# Reading a nanobody interface on an HPt domain, one edit at a time

The surface to be covered is a helical face of the target. Leucines and methionines form a greasy patch, acidic side chains crowd one side, and small residues such as glycine and serine leave shallow ground on another. The target is an HPt domain-containing protein from Acidobacteriota, possibly one domain of a longer chain. HPt domains typically relay phosphoryl groups in bacterial signalling.

The binder is a nanobody, which reaches its target mainly through three loops, CDR1 to CDR3. Nothing here is measured in a laboratory: the structures are predicted, and each effect is called from how a structure prediction model rates the interface. Each variant is built on the reference, meaning the best design so far, and is compared with it.

Target sequence: MATDPDSGLRGEDPADSRLDLDVMDQLLGLDDGEVGLLEEMLGLYKEDTPGRIEAIGVALAEGDMAEMADVAHAVKGSAGTMGAPKVRAVAALLEGGGRQGKWEAPAGELLERLKAAYGESVAALEAFVAARKAG

Starting nanobody sequence: QVQLQESGGGLVQAGGSLRLSCAASGNTSDLVLTGWYRQAPGKEREFVAGIVRTKTRYADSVKGRFTISRDNAKNTVYLQMNSLKPEDTAVYYCAALGFDDANIYWGQGTQVTVSS

A model of the two together, with the target as the first chain:
């Protein structure tokens, strides 16, 4: 049997892990295959999410775990809506840590991962929109 | 959770008008899209009109004839349908998208029948 040259690519699979393609299909389907709705929603995501990430950091510094978890819950929800699975996953870990004391990693580390995942998600969403406007 | 209730469908002659209503209840502060879709027999569901935050959008086939509006005090979105044509015959569904809860909410649909 021939060796599958793609077997080494699963660890390098940021497009699959950056966007949930079922969510992308759902959003396109709501707009008859057009990207206009997705583009408007990406605008909202970019307007709201940086301030929410900052608010998580402030709440952590003040020891306000309930507020931190509430804001993380909102980030988790909007990331799910936008098909950003890494952002959703890290936000869920922050929420769980804040509500239940079950920390997968230190809160500061999770916050830095959230910032990075957010940046990655925006780049992927912008590329997705741009590709479909060019086609 | 959000629940959507449509009303205002019915039978109307071509050239006539109808106004559809979609009343939302529950936690409505998170809705980013509220809009109308329709599905004619044997066809795929299609977008008709929507409000994304404050911006309205219309399918080309209804521009100039249909108007979407919102009454925030009543948590109700309206679709005013004028100059109706037989090809507007469909089940009309209200839909809403919760930005922070990642859910799409659908009403049960209301029949609009435009006779010639």
């Amino acid at each position: 049997m021939a060796t599958d040259p793609d077997s080494g690519l699963r660890g390098e699979d940021p497009a699959d892990s950056r966007l949930d393609l079922d969510v992308m299909d759902q959003l396109l389907g709501l707009d008859d295959g057009e990207v206009g709705l997705l583009e408007e929603m990406l605008g909202l995501y970019k307007e709201d999410t940086p301030g929410r990430i900052e608010a998580i950091g402030v709440a952590l510094a003040e020891g306000d775990m309930a507020e931190m978890a509430d804001v993380a819950h909102a980030v988790k929800g909007s990331a799910g809506t936008m098909g950003a699975p890494k952002v959703r996953a890290v936000a869920a870990l922050l929420e769980g840590g804040g509500r239940q004391g079950k920390w997968e990693a230190p809160a500061g580390e999770l916050l830095e991962r959230l910032k990075a995942a957010y940046g990655e998600s925006v780049a992927a969403l912008e590329a997705f929109v741009a590709a479909r406007k060019a086609g | 959770q959000v629940q959507l209730q449509e009303s205002g469908g019915g039978l109307v002659q071509a050239g006539g008008s109808l106004r559809l209503s979609c009343a939302a209840s529950g936690n409505t502060s998170d809705l980013v899209l509220t809009g109308w879709y329709r599905q004619a027999p044997g066809k795929e569901r299609e977008f008709v009109a929507g409000i994304v935050r404050t911006k309205t959008r219309y399918a080309d086939s209804v521009k100039g004839r249909f108007t979407i509006s919102r009454d925030n005090a009543k948590n109700t979105v309206y679709l005013q349908m004028n100059s109706l044509k037989p090809e507007d015959t469909a089940v009309y569904y209200c839909a809403a998208l919760g930005f922070d809860d990642a859910n799409i909410y659908w009403g049960q649909g209301t029949q609009v029948t435009v006779s010639s």

Residues are numbered sequentially along each chain, not by an antibody scheme. In the starting model, the binder's Phe99 (CDR3) lies across target Leu44, Tyr45, Ser78, Thr81 and Met82. In CDR2, the binder's Arg57 and Lys55 form salt bridges with target Asp31 and Glu40. This design is the first reference.

## Leu97Ile/Phe99Tyr

This pair of CDR3 edits is predicted to be neutral, so the reference stays. Leu97 packs against target Met41 and Thr81; Ile97 keeps Met41 but trades Thr81 for Leu30. Tyr99 holds on to Ser78 and the backbone hydrogen bond to Thr81, yet loses much of Phe99's packing. Why that loss costs nothing overall is not clear from the contacts.

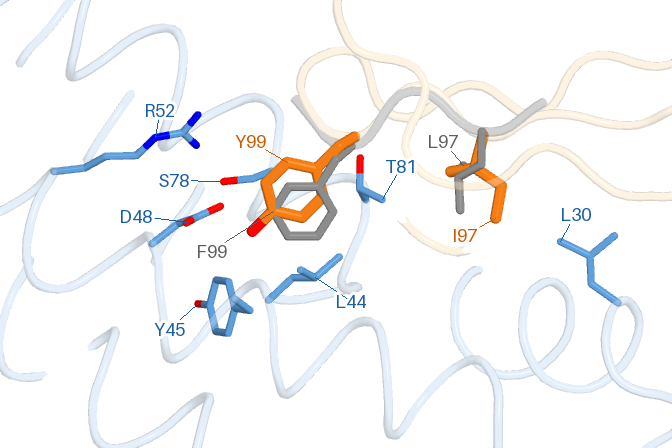
Leu97Ile/Phe99Tyr, with the old side chains in gray, the new ones in orange and target residues including Leu30, Ser78 and Thr81 in blue. Throughout, dashed lines are the polar contacts of just the one model drawn; the text follows the consensus of the predictions, so the two can differ.

## Arg57Gln/Leu97Glu

Together, these edits are predicted to diminish binding severely, and the reference is kept. Arg57 had paired with target Asp31 and packed on Gly36, while Leu97 sat on Met41 and Thr81. The variant has no reliably placed interface to compare. One edit removes a positive charge near an acid and the other puts a negative charge on a greasy spot; either could plausibly hurt, and the pair cannot separate them.

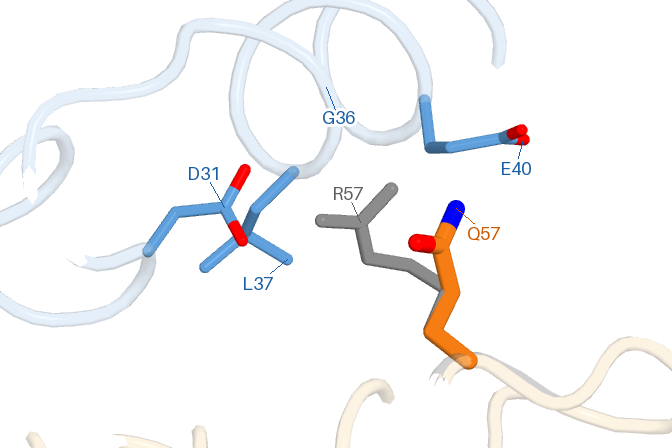
Arg57Gln, laid onto the earlier design's pose, near target Asp31, Gly36, Leu37 and Glu40.

## Arg57Lys

The modelled interaction is essentially unchanged by this CDR2 edit, and the reference stands. Lys57 still forms the salt bridge with target Asp31 and packs against it, though contact with Gly36 goes. A likely reason is that the positive charge is conserved.

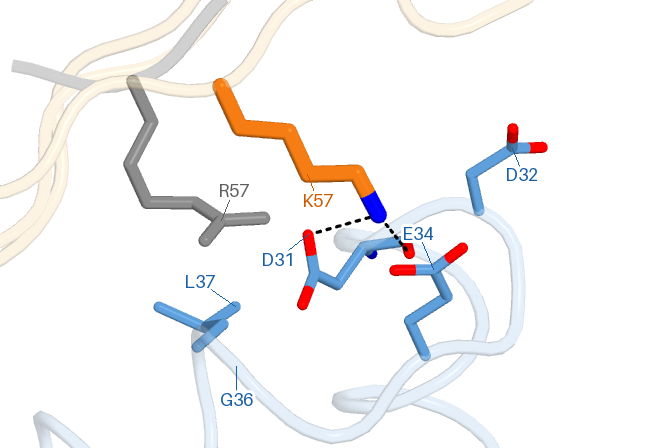
Arg57Lys near target Asp31, Asp32, Glu34, Gly36 and Leu37.

## Arg57Leu/Asp101Ser

Predicted to be neutral, this variant also leaves the reference in place. Leu57 gives up the salt bridge with target Asp31 and packs on Leu37 instead, which may offset the loss. Asp101 made only marginal contact with target Gly77 and Thr81, and Ser101 makes none that lasts. Gly98's backbone hydrogen bond to Thr81 also disappears.

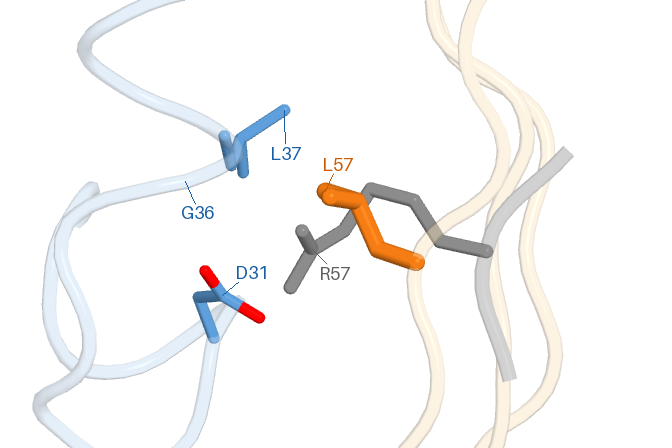
Arg57Leu near target Asp31, Gly36 and Leu37.

## Asp100Lys

This single CDR3 edit is predicted to destabilize the complex, so it is not carried forward. Asp100 forms a salt bridge with target Arg52; Lys100 sets a second positive charge beside that arginine. Replacing attraction with repulsion is the probable cause.

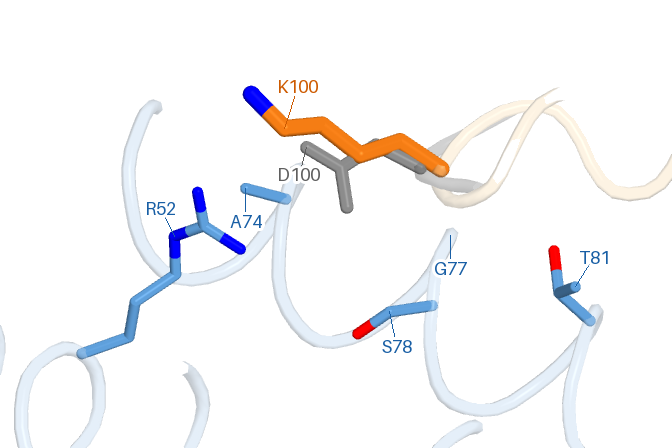
Asp100Lys near target Arg52, Ala74, Gly77, Ser78 and Thr81.

## Arg53Glu/Lys55Ile/Phe99Ile

With all three edits, the complex is predicted to bind far more weakly, and the reference remains. Arg53 had packed on target Leu44, Lys55 had paired with Glu40, and Phe99 had covered the greasy patch. The model places none of the replacements with confidence. The variant strips positive charge and aromatic surface at once, so the blame cannot be divided.

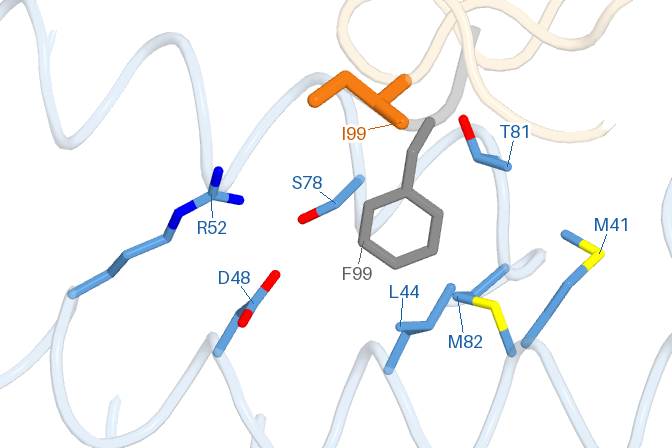
Phe99Ile, laid onto the earlier design's pose, near target residues including Met41, Leu44, Thr81 and Met82.

## Phe99Trp/Ile104Val

These two CDR3 edits are predicted to boost binding, and the variant becomes the new reference. Trp99 keeps every contact of Phe99, including the backbone hydrogen bond to target Thr81, and adds packing on Met41. Val104 still packs on Gln26 and Leu30, as Ile104 did. The wider aromatic surface of tryptophan may help, but the edits arrive together and the gain belongs to the pair.

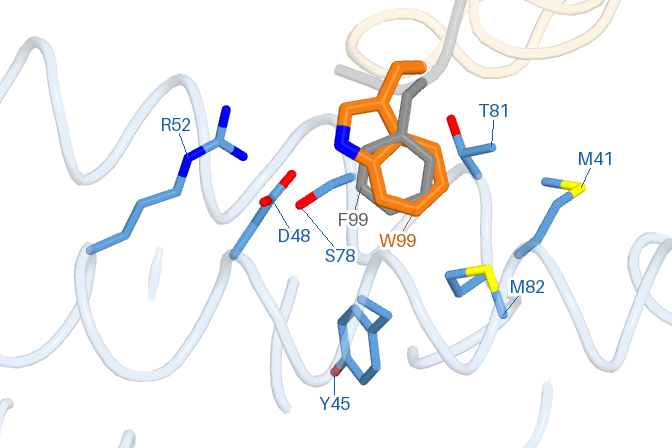
Phe99Trp near target residues including Met41, Tyr45, Ser78, Thr81 and Met82.

## Arg53Phe

Here the modelled interaction gets weaker, and the reference holds. Arg53 in CDR2 packs on target Leu44 and forms a salt bridge with Asp48. Phe53 preserves the greasy contact but has no charge to offer the acid, which probably explains the loss.

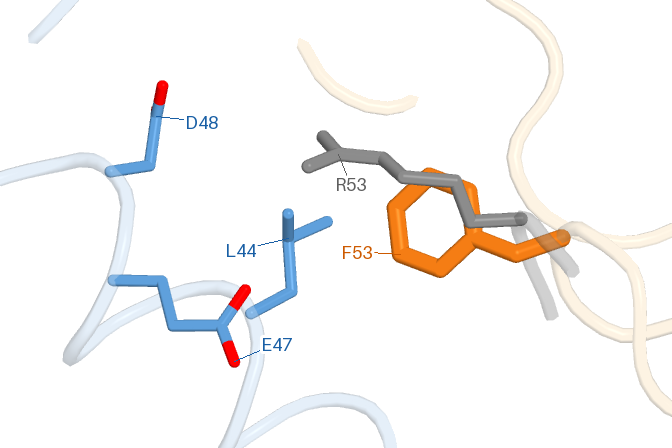
Arg53Phe near target Leu44, Glu47 and Asp48.

## Ala102Ser

This CDR3 edit is predicted to bind more tightly and is carried forward into a new reference. The contacts do not explain why. Ala102 packs on target Thr81 and hydrogen-bonds to it through its backbone; Ser102 shows only a backbone hydrogen bond to Gln26. Elsewhere, Trp99 loses its packing on Tyr45, and Asp100 its salt bridge with Arg52.

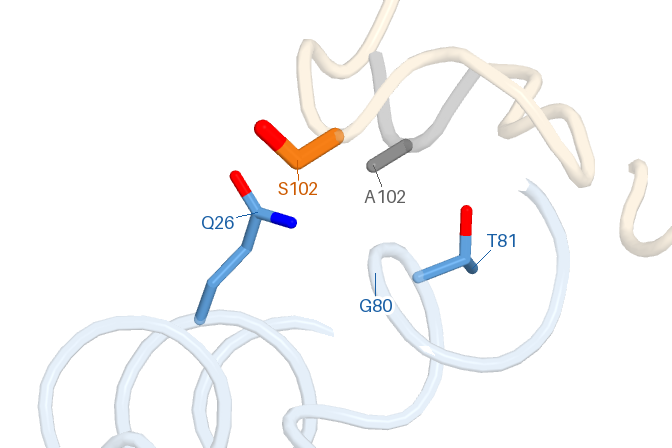
Ala102Ser near target Gln26, Gly80 and Thr81.

## Val52Pro

A single CDR2 edit, this one is predicted to be strongly deleterious, and the reference does not change. Val52 packs on target Glu40, Met41 and Leu44, whereas Pro52 reaches Leu37 and Glu40. Arg53 also loses its salt bridge with Asp48. Proline restricts the backbone, so it may disturb the loop around it as well as its own contacts.

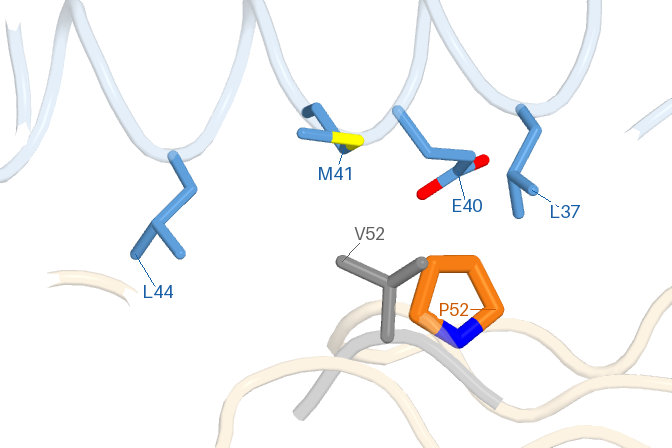
Val52Pro near target Leu37, Glu40, Met41 and Leu44.

## Arg57Ile

The complex is predicted to be greatly destabilized, and Arg57 stays in the reference. Arg57 now packs on target Asp31, Gly36 and Leu37 and pairs with Asp31; Ile57 retains only Leu37. Losing the charge beside an acid is a reasonable explanation, though an incomplete one: leucine here, alongside Asp101Ser, was neutral in the starting design.

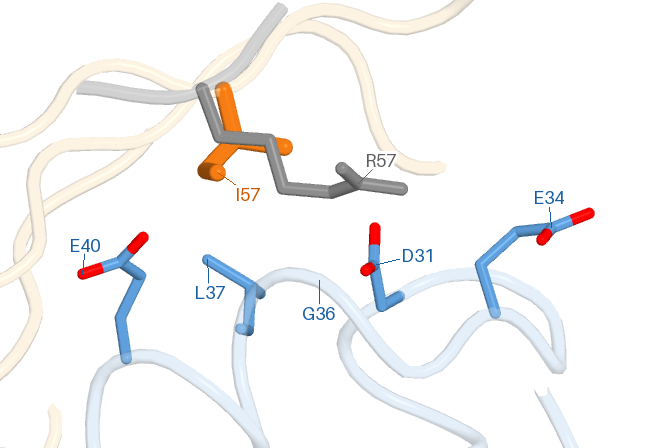
Arg57Ile near target Asp31, Glu34, Gly36, Leu37 and Glu40.

## Arg53Asn/Arg57Thr/Leu97Phe

This triple variant is predicted to bind much more weakly, so none of its edits is kept. Arg53 had paired with target Glu47 and Asp48, and Asn53 makes no steady contact. Thr57 keeps Leu37 but not the salt bridge with Asp31. Phe97 shifts from Met41 and Thr81 to Gln26 and Leu30, where Val104 loses its own packing. The loss of two positive charges near acids may contribute, but the edits are not isolated.

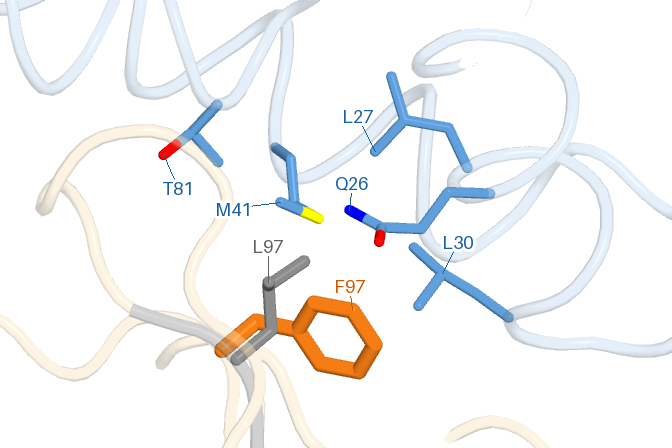
Leu97Phe near target Gln26, Leu27, Leu30, Met41 and Thr81.

## Trp99Tyr

Binding is predicted to diminish with this edit, and Trp99 remains in the reference. Tyr99 still packs on target Leu44 and Ser78 and keeps the backbone hydrogen bond to Thr81, but it no longer packs on Thr81 or Met82. The smaller aromatic surface is the likely reason, even though Asp100 regains its salt bridge with Arg52.

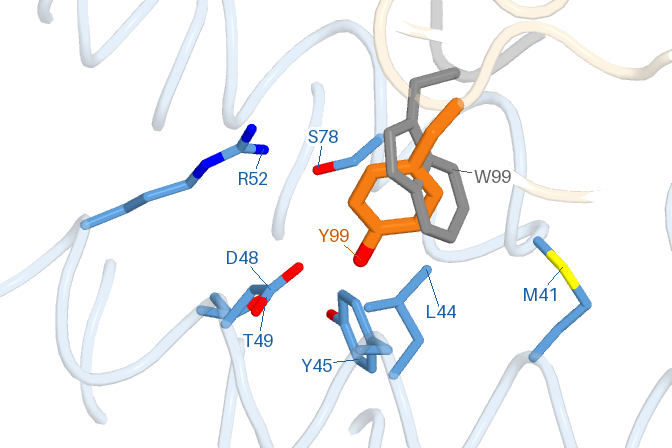
Trp99Tyr near target residues including Met41, Leu44, Arg52 and Ser78.

## Arg53Leu

The modelled interaction becomes far weaker, leaving the reference as it was. Leu53 still packs on target Leu44, but the salt bridges with Glu47 and Asp48 are gone. As with phenylalanine here, greasy contact alone does not seem to replace the positive charge.

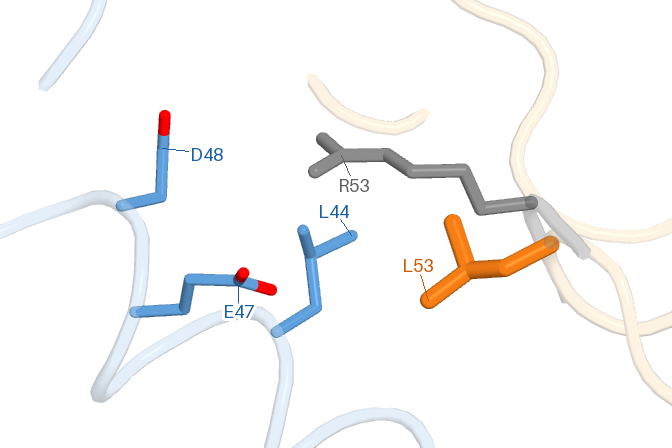
Arg53Leu near target Leu44, Glu47 and Asp48.

## Arg57Tyr

This edit is predicted to be deleterious, and the reference is retained. Tyr57 packs on target Leu37 and Glu40 and hydrogen-bonds to Glu40, but it gives up the salt bridge with Asp31 and the packing on Gly36. A neutral ring probably cannot make up for the lost charge.

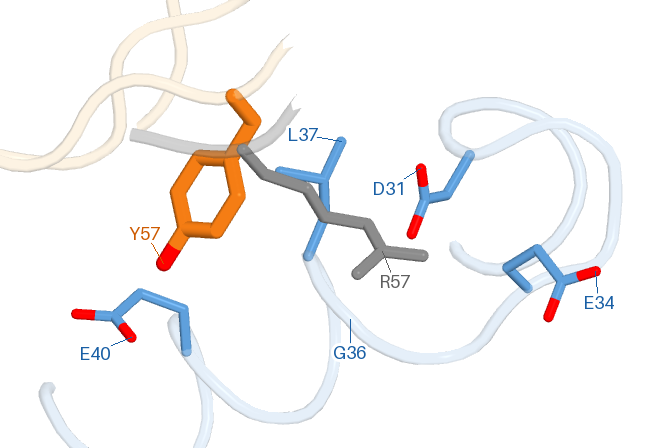
Arg57Tyr near target Asp31, Glu34, Gly36, Leu37 and Glu40.

## Leu33Met/Thr34Asn/Val104Tyr

Two CDR1 edits and one in CDR3 are together predicted to stabilize the complex, and all three enter the new reference. Met33 packs on target Leu30 where Leu33 packed on Leu37. Neither Thr34 nor Asn34 makes steady contact. Tyr104 keeps Gln26 but drops Leu30. Contacts are rearranged more than added, so they do not show which edit matters.

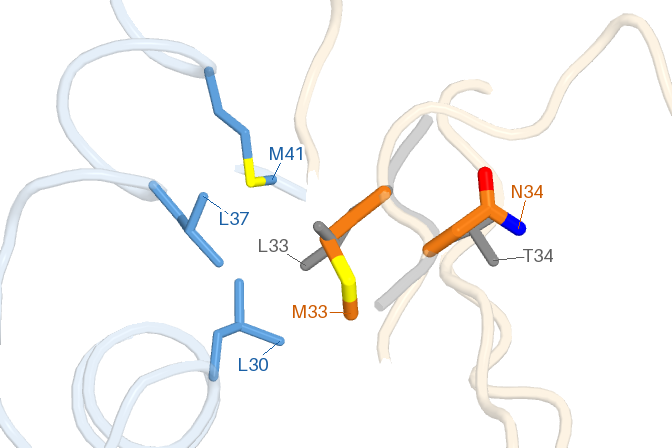
Leu33Met/Thr34Asn near target Leu30, Leu37 and Met41.

## Tyr104Leu

This edit is predicted to weaken binding, so Tyr104 is kept. Leu104 packs on target Leu30 instead of Gln26, and Arg57 loses a salt bridge with Glu34. Tyrosine's polar hydroxyl may suit the neighbourhood of a glutamine better than a purely greasy side chain does.

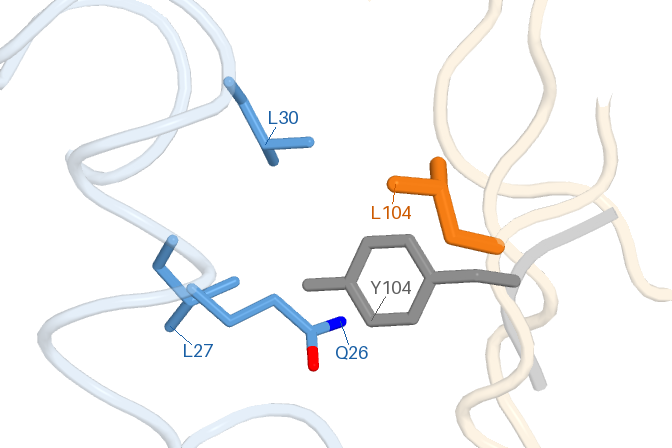
Tyr104Leu near target Gln26, Leu27 and Leu30.

## The final design

The overall best is the last reference, carrying Leu33Met, Thr34Asn, Phe99Trp, Ala102Ser and Ile104Tyr (reached by way of valine). It is predicted to bind far more tightly than the starting design.

Final nanobody sequence: QVQLQESGGGLVQAGGSLRLSCAASGNTSDLVMNGWYRQAPGKEREFVAGIVRTKTRYADSVKGRFTISRDNAKNTVYLQMNSLKPEDTAVYYCAALGWDDSNYYWGQGTQVTVSS

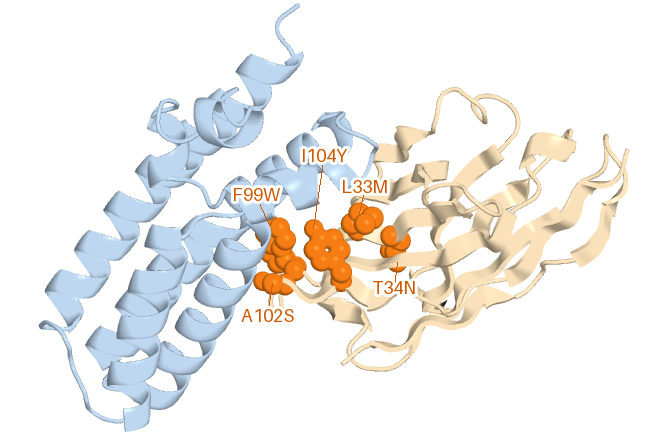
The whole final complex, with the target in pale blue, the binder in pale orange and the side chains that differ from the start as orange spheres.

## What this target wants from a binder

The predictions favor a large aromatic side chain at binder position 99, over the target's Met41, Leu44, Ser78, Thr81 and Met82. Tryptophan is preferred to tyrosine in the direct comparison; its advantage over phenylalanine was seen only alongside Ile104Val.

They also favor positive charge in CDR2. Arg53 faces target Glu47 and Asp48, and neither phenylalanine nor leucine replaces it. At position 57, near Asp31, arginine and lysine serve equally well in the starting design. Isoleucine and tyrosine are worse in a later one, while the neutral result for leucine, paired with another edit, keeps this rule from being absolute.

In CDR3, Asp100 is favored over lysine near target Arg52, serine over alanine at 102, and tyrosine over leucine at 104. A greasy residue at 97 fits beside Met41, though its replacements were only tried in combination. The separate value of Met33 and Asn34 remains unknown.

What the predictions advise against is proline at 52, a positive charge at 100, and trading the arginine at 53 for a greasy side chain.